Nanobody mutations against a SecA family protein

The binder covers a mostly helical surface on a SecA family profile domain-containing protein from Actinomycetota, where a patch of phenylalanine and leucine lies beside more highly charged helices. Every structure and binding outcome here is computed, not measured.

Target: MGIGDFFKNLFNRSTHVDRVASYVIREHERGRSLTEILDDPYVKNRTTPQERDRLLDRPEVIRALGDDVVGQAKAET

Starting nanobody: EVQLVESGGGLVQAGESLRLSCAASGSTLDFKVAGWYRQPPGKQREGVAAIKSDGSTVYAESVKGRFAISKANAKNTVYLQMNSLRPEDTAVYYCKVKILVDNYWGQGTQVTVSS

Backbone model:
């Protein structure tokens, strides 16, 4: 693997959980409730319940959705 | 919306040092990767240095031992300390940051090293 490929890989790789987190943020920005989004087949088919709980602990998710929204969703799970 | 602003570029003599800064707006302390690329005159843009969220660093062979990347999470800022500069380090330097799944580029800052 060449050095130039290493820099490309470093910035281009994303985990499946990162992609789900991005989806959750985008759908919430579009006006969907977090509870509805977490029940979305895209989310449920690509994450375990533990991964969904950890997703709600991510600083970038909390920042995008707000402490109140995330806190409400955690309380309901 | 994430915006990246580079600063610290300029004209220096060979052997001198410069420190580049890349400030991110929008409270983006949770980057997955941040780094610097450069585009020398008439050449393709190339990777220079990167720092991961865990603090680990990567350098192009041509800059190892001379350049150091660091971050200040409290300031949403990534730095590139460039020591022992050479004329071949002359380039436009670009900050690049990955947040979640998306990459963002700064506008670039010119570094010119005269012999």
């Amino acid at each position: 693997m060449g050095i130039g490929d290493f820099f490309k890989n470093l910035f281009n790789r994303s985990t499946h959980v990162d992609r789900v987190a991005s989806y959750v943020i985008r759908e919430h920005e579009r006006g969907r409730s977090l509870t509805e989004i977490l029940d979305d087949p895209y989310v449920k088919n690509r994450t375990t319940p533990q991964e969904r709980d950890r997703l709600l602990d991510r600083p970038e998710v909390i920042r995008a959705l707000g402490d109140d929204v995330v806190g409400q969703a955690k309380a309901e799970t | 919306e994430v915006q990246l602003v580079e600063s610290g570029g300029g004209l220096v003599q060979a052997g001198e040092s410069l420190r580049l800064s890349c400030a991110a707006s929008g409270s983006t302390l949770d980057f997955k990767v941040a780094g610097w690329y450069r585009q020398p005159p008439g050449k393709q843009r190339e990777g220079v240095a990167a720092i991961k969220s865990d603090g680990s660093t990567v350098y192009a062979e041509s800059v190892k031992g001379r350049f150091a990347i660091s971050k200040a999470n409290a300031k949403n800022t990534v730095y590139l300390q460039m020591n022992s500069l050479r004329p071949e380090d002359t380039a436009v330097y670009y900050c690049k940051v990955k947040i979640l799944v998306d990459n963002y580029w700064g506008q670039g800052t010119q570094v010119t090293v005269s012999s």

Numbering runs sequentially along each chain, without an antibody scheme. Initially, binder Val33, Tyr37, Ala50, Lys52, Val58 and Lys96 cover the target's Phe6, Phe7, Leu10 and Phe11. Among the nanobody's binding loops, CDR3 contacts residues between target Phe11 and Ser22, while CDR1 forms salt bridges with target Asp18 and Arg63. Each trial mutates the reference, meaning the best binder so far.

1. What's the binding verdict on Lys98→Arg + Asn103→Ile? Prediction: Unfavorable, with weaker binding. In the reference, both CDR3 residues hydrogen-bond to the backbone of target Phe11, and Lys98 also bonds to target Arg13 and Ser14. The variant cannot be placed reliably. Isoleucine's side chain cannot hydrogen-bond, though either mutation could be responsible. The starting design remains the reference.

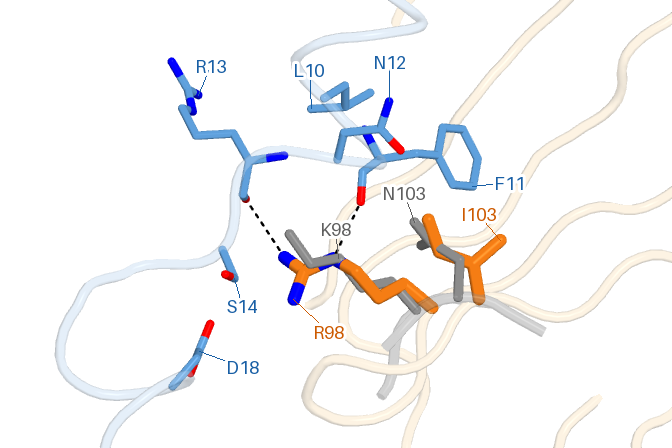
Lys98→Arg + Asn103→Ile near target Phe11, Arg13 and Ser14, with old side chains gray, new ones orange and target residues blue. Each close-up shows one of several predicted models, with close polar atoms joined by dashes; a bond that most other predictions lack is treated as absent in the text.

2. Would Lys52→Gln + Val97→Gly make binding worse or better? Prediction: Neither, so the reference stays. In CDR2, glutamine keeps lysine's contact with target Leu10 and adds a hydrogen bond to target Arg13, without evident net benefit. CDR3 position 97 only grazes target Phe11 in either form.

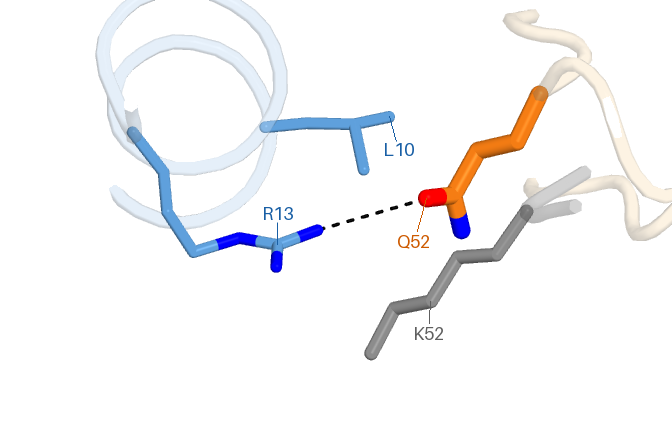
Lys52→Gln beside target Leu10 and Arg13.

3. How does Asp30→Tyr + Lys32→Met + Lys96→Leu stack up against the reference? Prediction: Ahead, making it the new reference. CDR1 position 30 trades its salt bridge with target Arg63 for packing against Pro59, Glu60 and Arg63. Position 32 loses its salt bridge with target Asp18, escapes the like charge of Arg58 and settles against Glu60. Position 96 still meets target Phe11, while binder Asp102 gains a salt bridge with target Arg26. Uncharged packing may suit CDR1, but no mutation is tested alone.

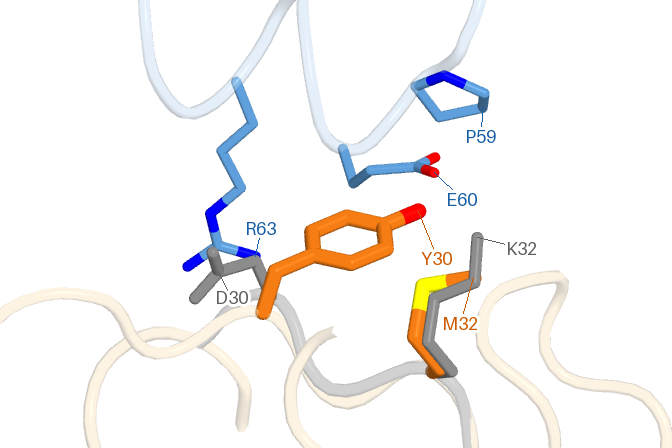
Asp30→Tyr + Lys32→Met near target Pro59, Glu60 and Arg63, with the old binder laid onto the new pose.

4. Would Ser27→His + Leu100→Gln + Asp102→Gly be preferred for engaging the target? Prediction: No, the reference is expected to bind far better. Binder Ser27 has no consistent partner, but in CDR3, Leu100 rests against target Ser22, Ile25, Arg26 and Glu60, and Asp102 pairs with Arg26. No dependable pose emerges, plausibly because a hydrophobic anchor and a salt bridge are removed together.

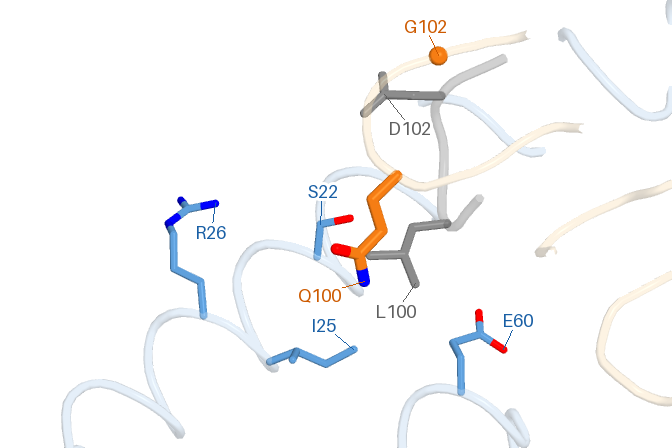
Leu100→Gln + Asp102→Gly near target Ser22, Ile25, Arg26 and Glu60.

5. Does Ser27→Lys + Val33→Leu + Tyr104→Asp give the target a stronger partner? Prediction: No, a much weaker one. Of the original residues, only CDR1's Val33 sits firmly on the target, at Leu10 and Phe11, while Tyr104 just brushes target Arg26. The variant's placement is uncertain, so its contacts cannot identify the cause.

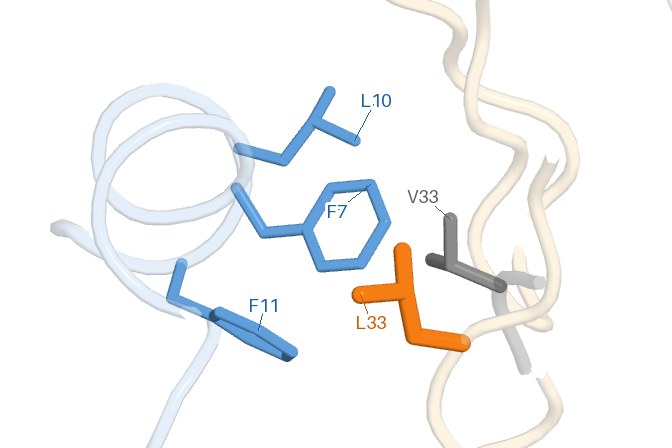
Val33→Leu beside target Phe7, Leu10 and Phe11.

6. What does Asn103→Phe do to binding? Prediction: It impairs binding severely. This CDR3 asparagine lies against target Phe11 and hydrogen-bonds to its backbone and to target Asn12. With phenylalanine, no convincing complex forms. The site probably needs a compact polar group that an aromatic ring cannot replace.

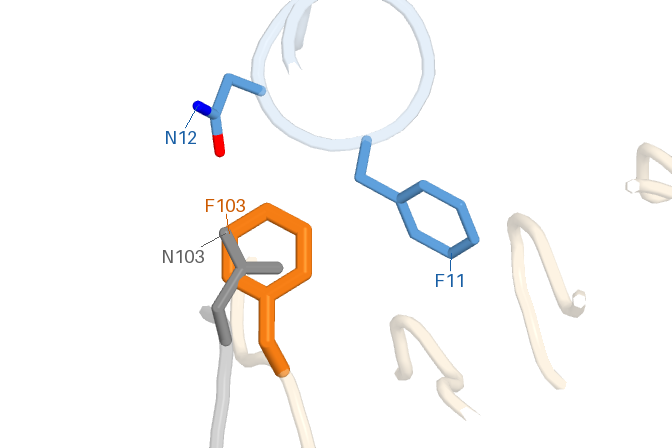
Asn103→Phe beside target Phe11 and Asn12.

7. What's the verdict on Thr28→Ala + Leu96→Lys? Prediction: Favorable, with stronger binding, and both mutations carry forward. The restored Lys96 contacts target Phe11, as leucine does. In CDR1, Ala28 lightly touches target Arg63 where threonine has no stable contact, and binder Leu29 gains a backbone hydrogen bond to that arginine. This bond may help, but the mutations' contributions cannot be separated.

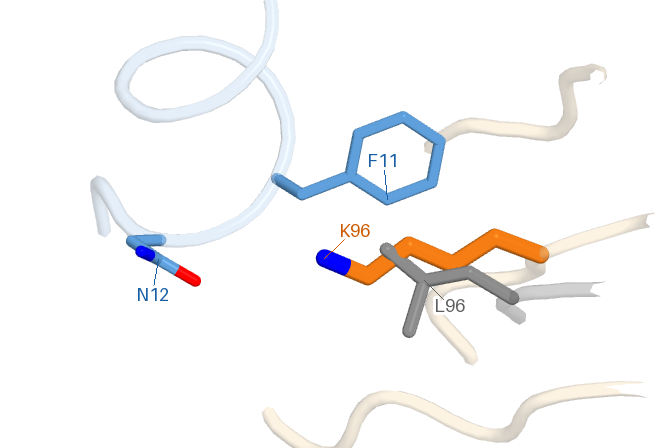
Leu96→Lys beside target Phe11 and Asn12.

8. Would Val101→Met make binding worse or better? Prediction: Neither, so valine stays. Methionine keeps this CDR3 position's contacts with target Asp18, Arg19 and Ser22 and also reaches Ser14. However, binder Lys98 loses its bond to Ser14, and Leu100 its contact with Ser22, so gains and losses may cancel.

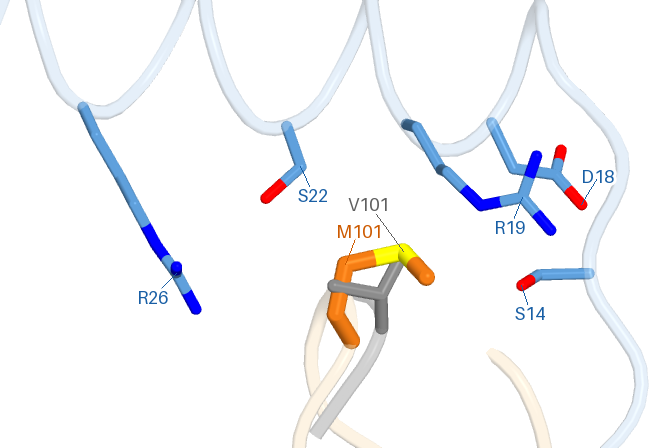
Val101→Met among target Ser14, Asp18, Arg19 and Ser22.

9. How does Val33→Leu + Gly35→Ser compare with the reference? Prediction: Far behind. Leucine retains valine's contacts with target Leu10 and Phe11, and serine presses on Phe11, which glycine hardly reaches. Meanwhile, binder Val58 loses target Phe7. Extra bulk in CDR1 may disturb the fit over the hydrophobic patch, which would also agree with trial 5.

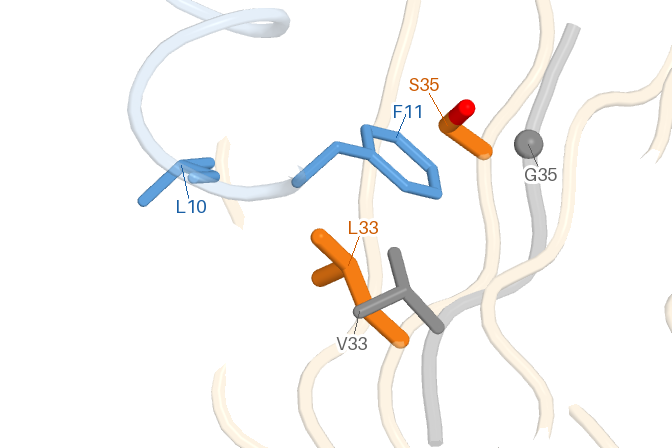
Val33→Leu + Gly35→Ser beside target Leu10 and Phe11.

10. Would Met32→Ser be preferred over the reference? Prediction: No, the reference binds far better. Methionine lies against target Glu60, whereas the short serine finds no lasting contact. Binder Leu100 also loses target Ile25, and Asp102 its salt bridge with target Arg26, suggesting that a long side chain here helps seat CDR3.

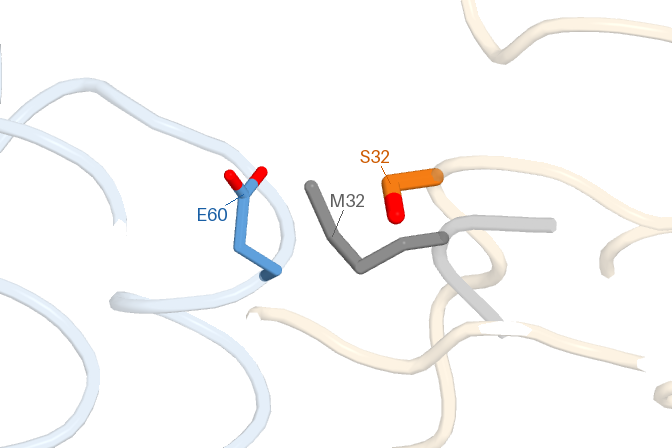
Met32→Ser beside target Glu60.

11. Does Met32→Lys + Lys96→Ser + Leu100→Gln make a stronger partner? Prediction: No, a far weaker one. The original side chains cover target Glu60, Phe11 and the surface around Ile25, respectively, and the variant has no trustworthy pose. Lost nonpolar packing is a plausible cause, though Leu100→Gln again comes with other mutations.

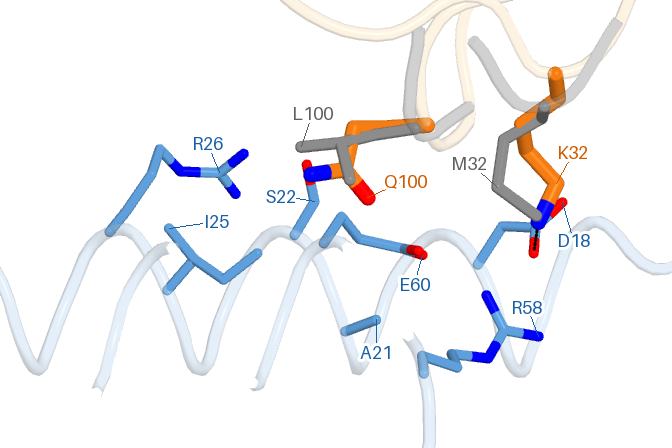
Leu100→Gln + Met32→Lys near target Asp18, Ser22, Ile25 and Glu60.

12. What does Tyr30→Gln + Ala50→Ser do to binding? Prediction: It greatly impairs binding. In the reference, Tyr30 spans target Pro59, Glu60 and Arg63, and CDR2's Ala50 meets target Phe7. The variant cannot be positioned with confidence. Greater polarity may be costly at either site.

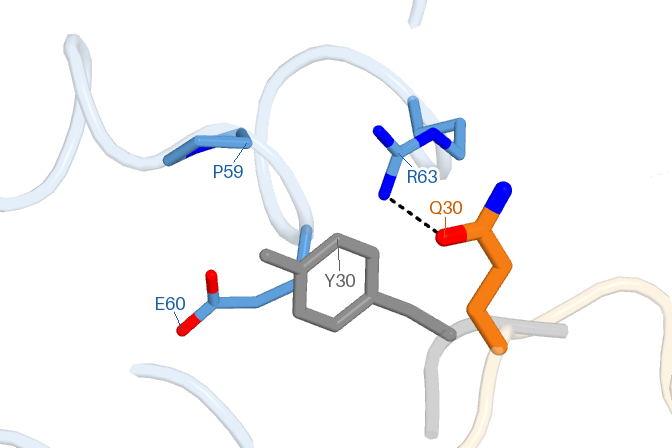
Tyr30→Gln beside target Pro59, Glu60 and Arg63.

13. What's the binding verdict on Ala50→Ile? Prediction: Indifferent, with no real change, so alanine stays. Isoleucine keeps the contact with target Phe7 and adds Leu10 and Phe11. There seems to be room for a larger hydrophobic residue, but filling it brings no modelled advantage.

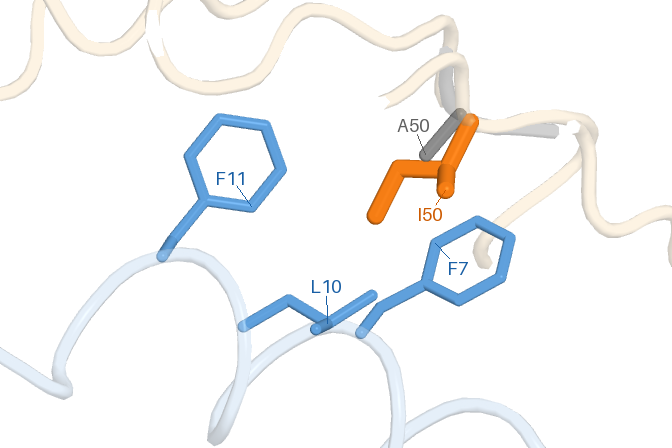
Ala50→Ile beside target Phe7, Leu10 and Phe11.

14. Would Tyr30→Arg + Tyr59→Gly + Lys98→Leu make binding worse or better? Prediction: Much worse. With no reliable pose, the cause can only be inferred. Leucine cannot reproduce Lys98's hydrogen bonds to target Phe11, Arg13 and Ser14, and arginine brings positive charge near target Arg63. Binder Tyr59 only skims target Ile3, though glycine could loosen CDR2.

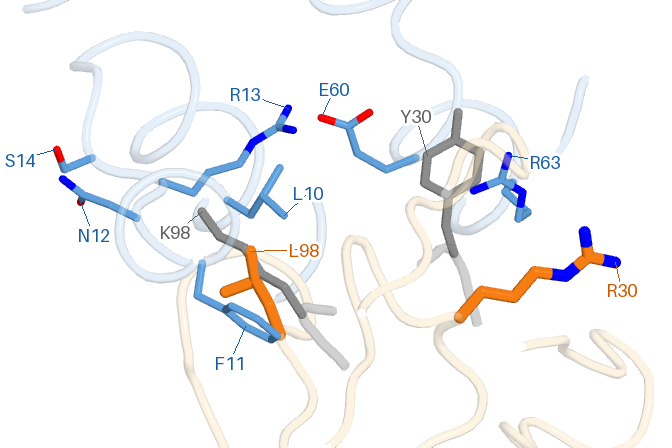
Lys98→Leu + Tyr30→Arg near target Phe11, Arg13, Ser14, Glu60 and Arg63.

15. How does Tyr30→Met stack up against the reference? Prediction: Ahead, and it becomes the reference. Methionine keeps the packing against target Pro59 and Glu60 but leaves Arg63. The backbone hydrogen bond to Arg63 passes from binder Leu29 to Ala28, and Leu29 now nestles against target Ile25 and Ala64. A slimmer, flexible side chain may let CDR1 fit more closely.

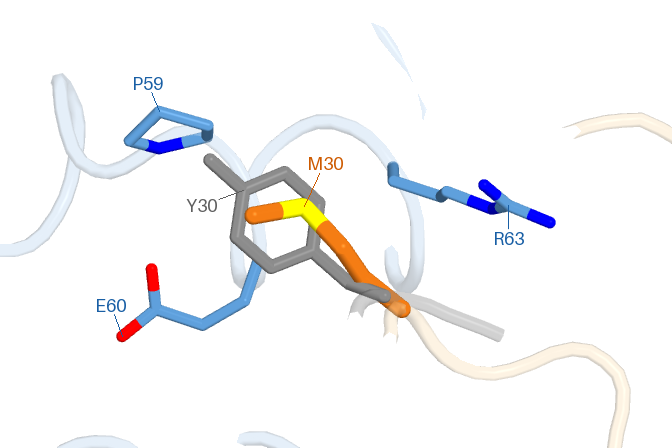
Tyr30→Met beside target Pro59, Glu60 and Arg63.

16. Would Leu29→Ile + Asn103→Phe + Tyr104→Thr be preferred for engaging the target? Prediction: No, the reference binds far better. The mutations affect Leu29's packing against target Ile25 and Ala64, Asn103's bonds to target Phe11 and Asn12, and Tyr104's faint contact with target Arg26. No clear pose results. Given trial 6, Asn103→Phe alone could explain this.

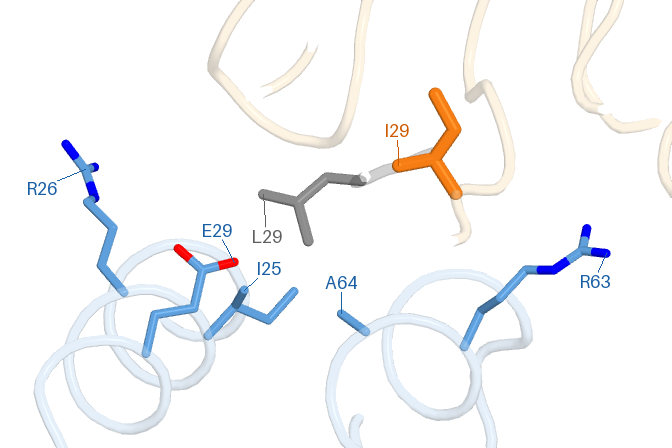
Leu29→Ile near target Ile25, Arg63 and Ala64.

The best design comes from trial 15 and differs from the start by Thr28→Ala + Asp30→Met + Lys32→Met. It is predicted to bind far better than the starting nanobody, with moderate confidence in the modelled interface.

Final nanobody: EVQLVESGGGLVQAGESLRLSCAASGSALMFMVAGWYRQPPGKQREGVAAIKSDGSTVYAESVKGRFAISKANAKNTVYLQMNSLRPEDTAVYYCKVKILVDNYWGQGTQVTVSS

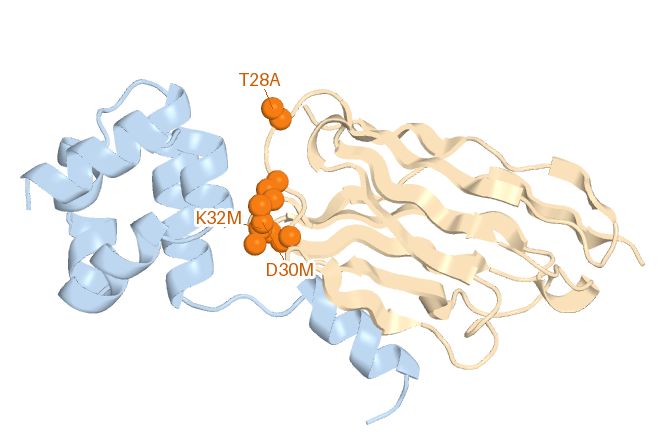
The final complex, with the target pale blue, the binder pale orange and side chains that differ from the start as orange spheres.

Over the target's Phe6, Phe7, Leu10 and Phe11, the predictions favor close packing by binder Val33, Tyr37, Ala50, Val58 and Lys96. Position 50 also accepts isoleucine. Alongside, they favor polar side chains, binder Lys98 and Asn103, that hydrogen-bond to the target from Phe11 to Ser14.

On the charged helices, they favor largely hydrophobic partners: binder Leu29 and Leu100 against target Ile25, methionines at 30 and 32 around target Glu60, and valine or methionine at 101. Binder Asp102 pairs with target Arg26, while Ala28 and the framework's Asn73 and Asn76 hydrogen-bond to target Arg63.

The clearest things to avoid in the binder are phenylalanine at 103 and serine at 32, each predicted to be very harmful alone. Added bulk at 33 and 35, glutamine at 30 or 100, charge at 30 and replacement of Lys98 also look unfavorable, although that evidence comes only from combined mutations.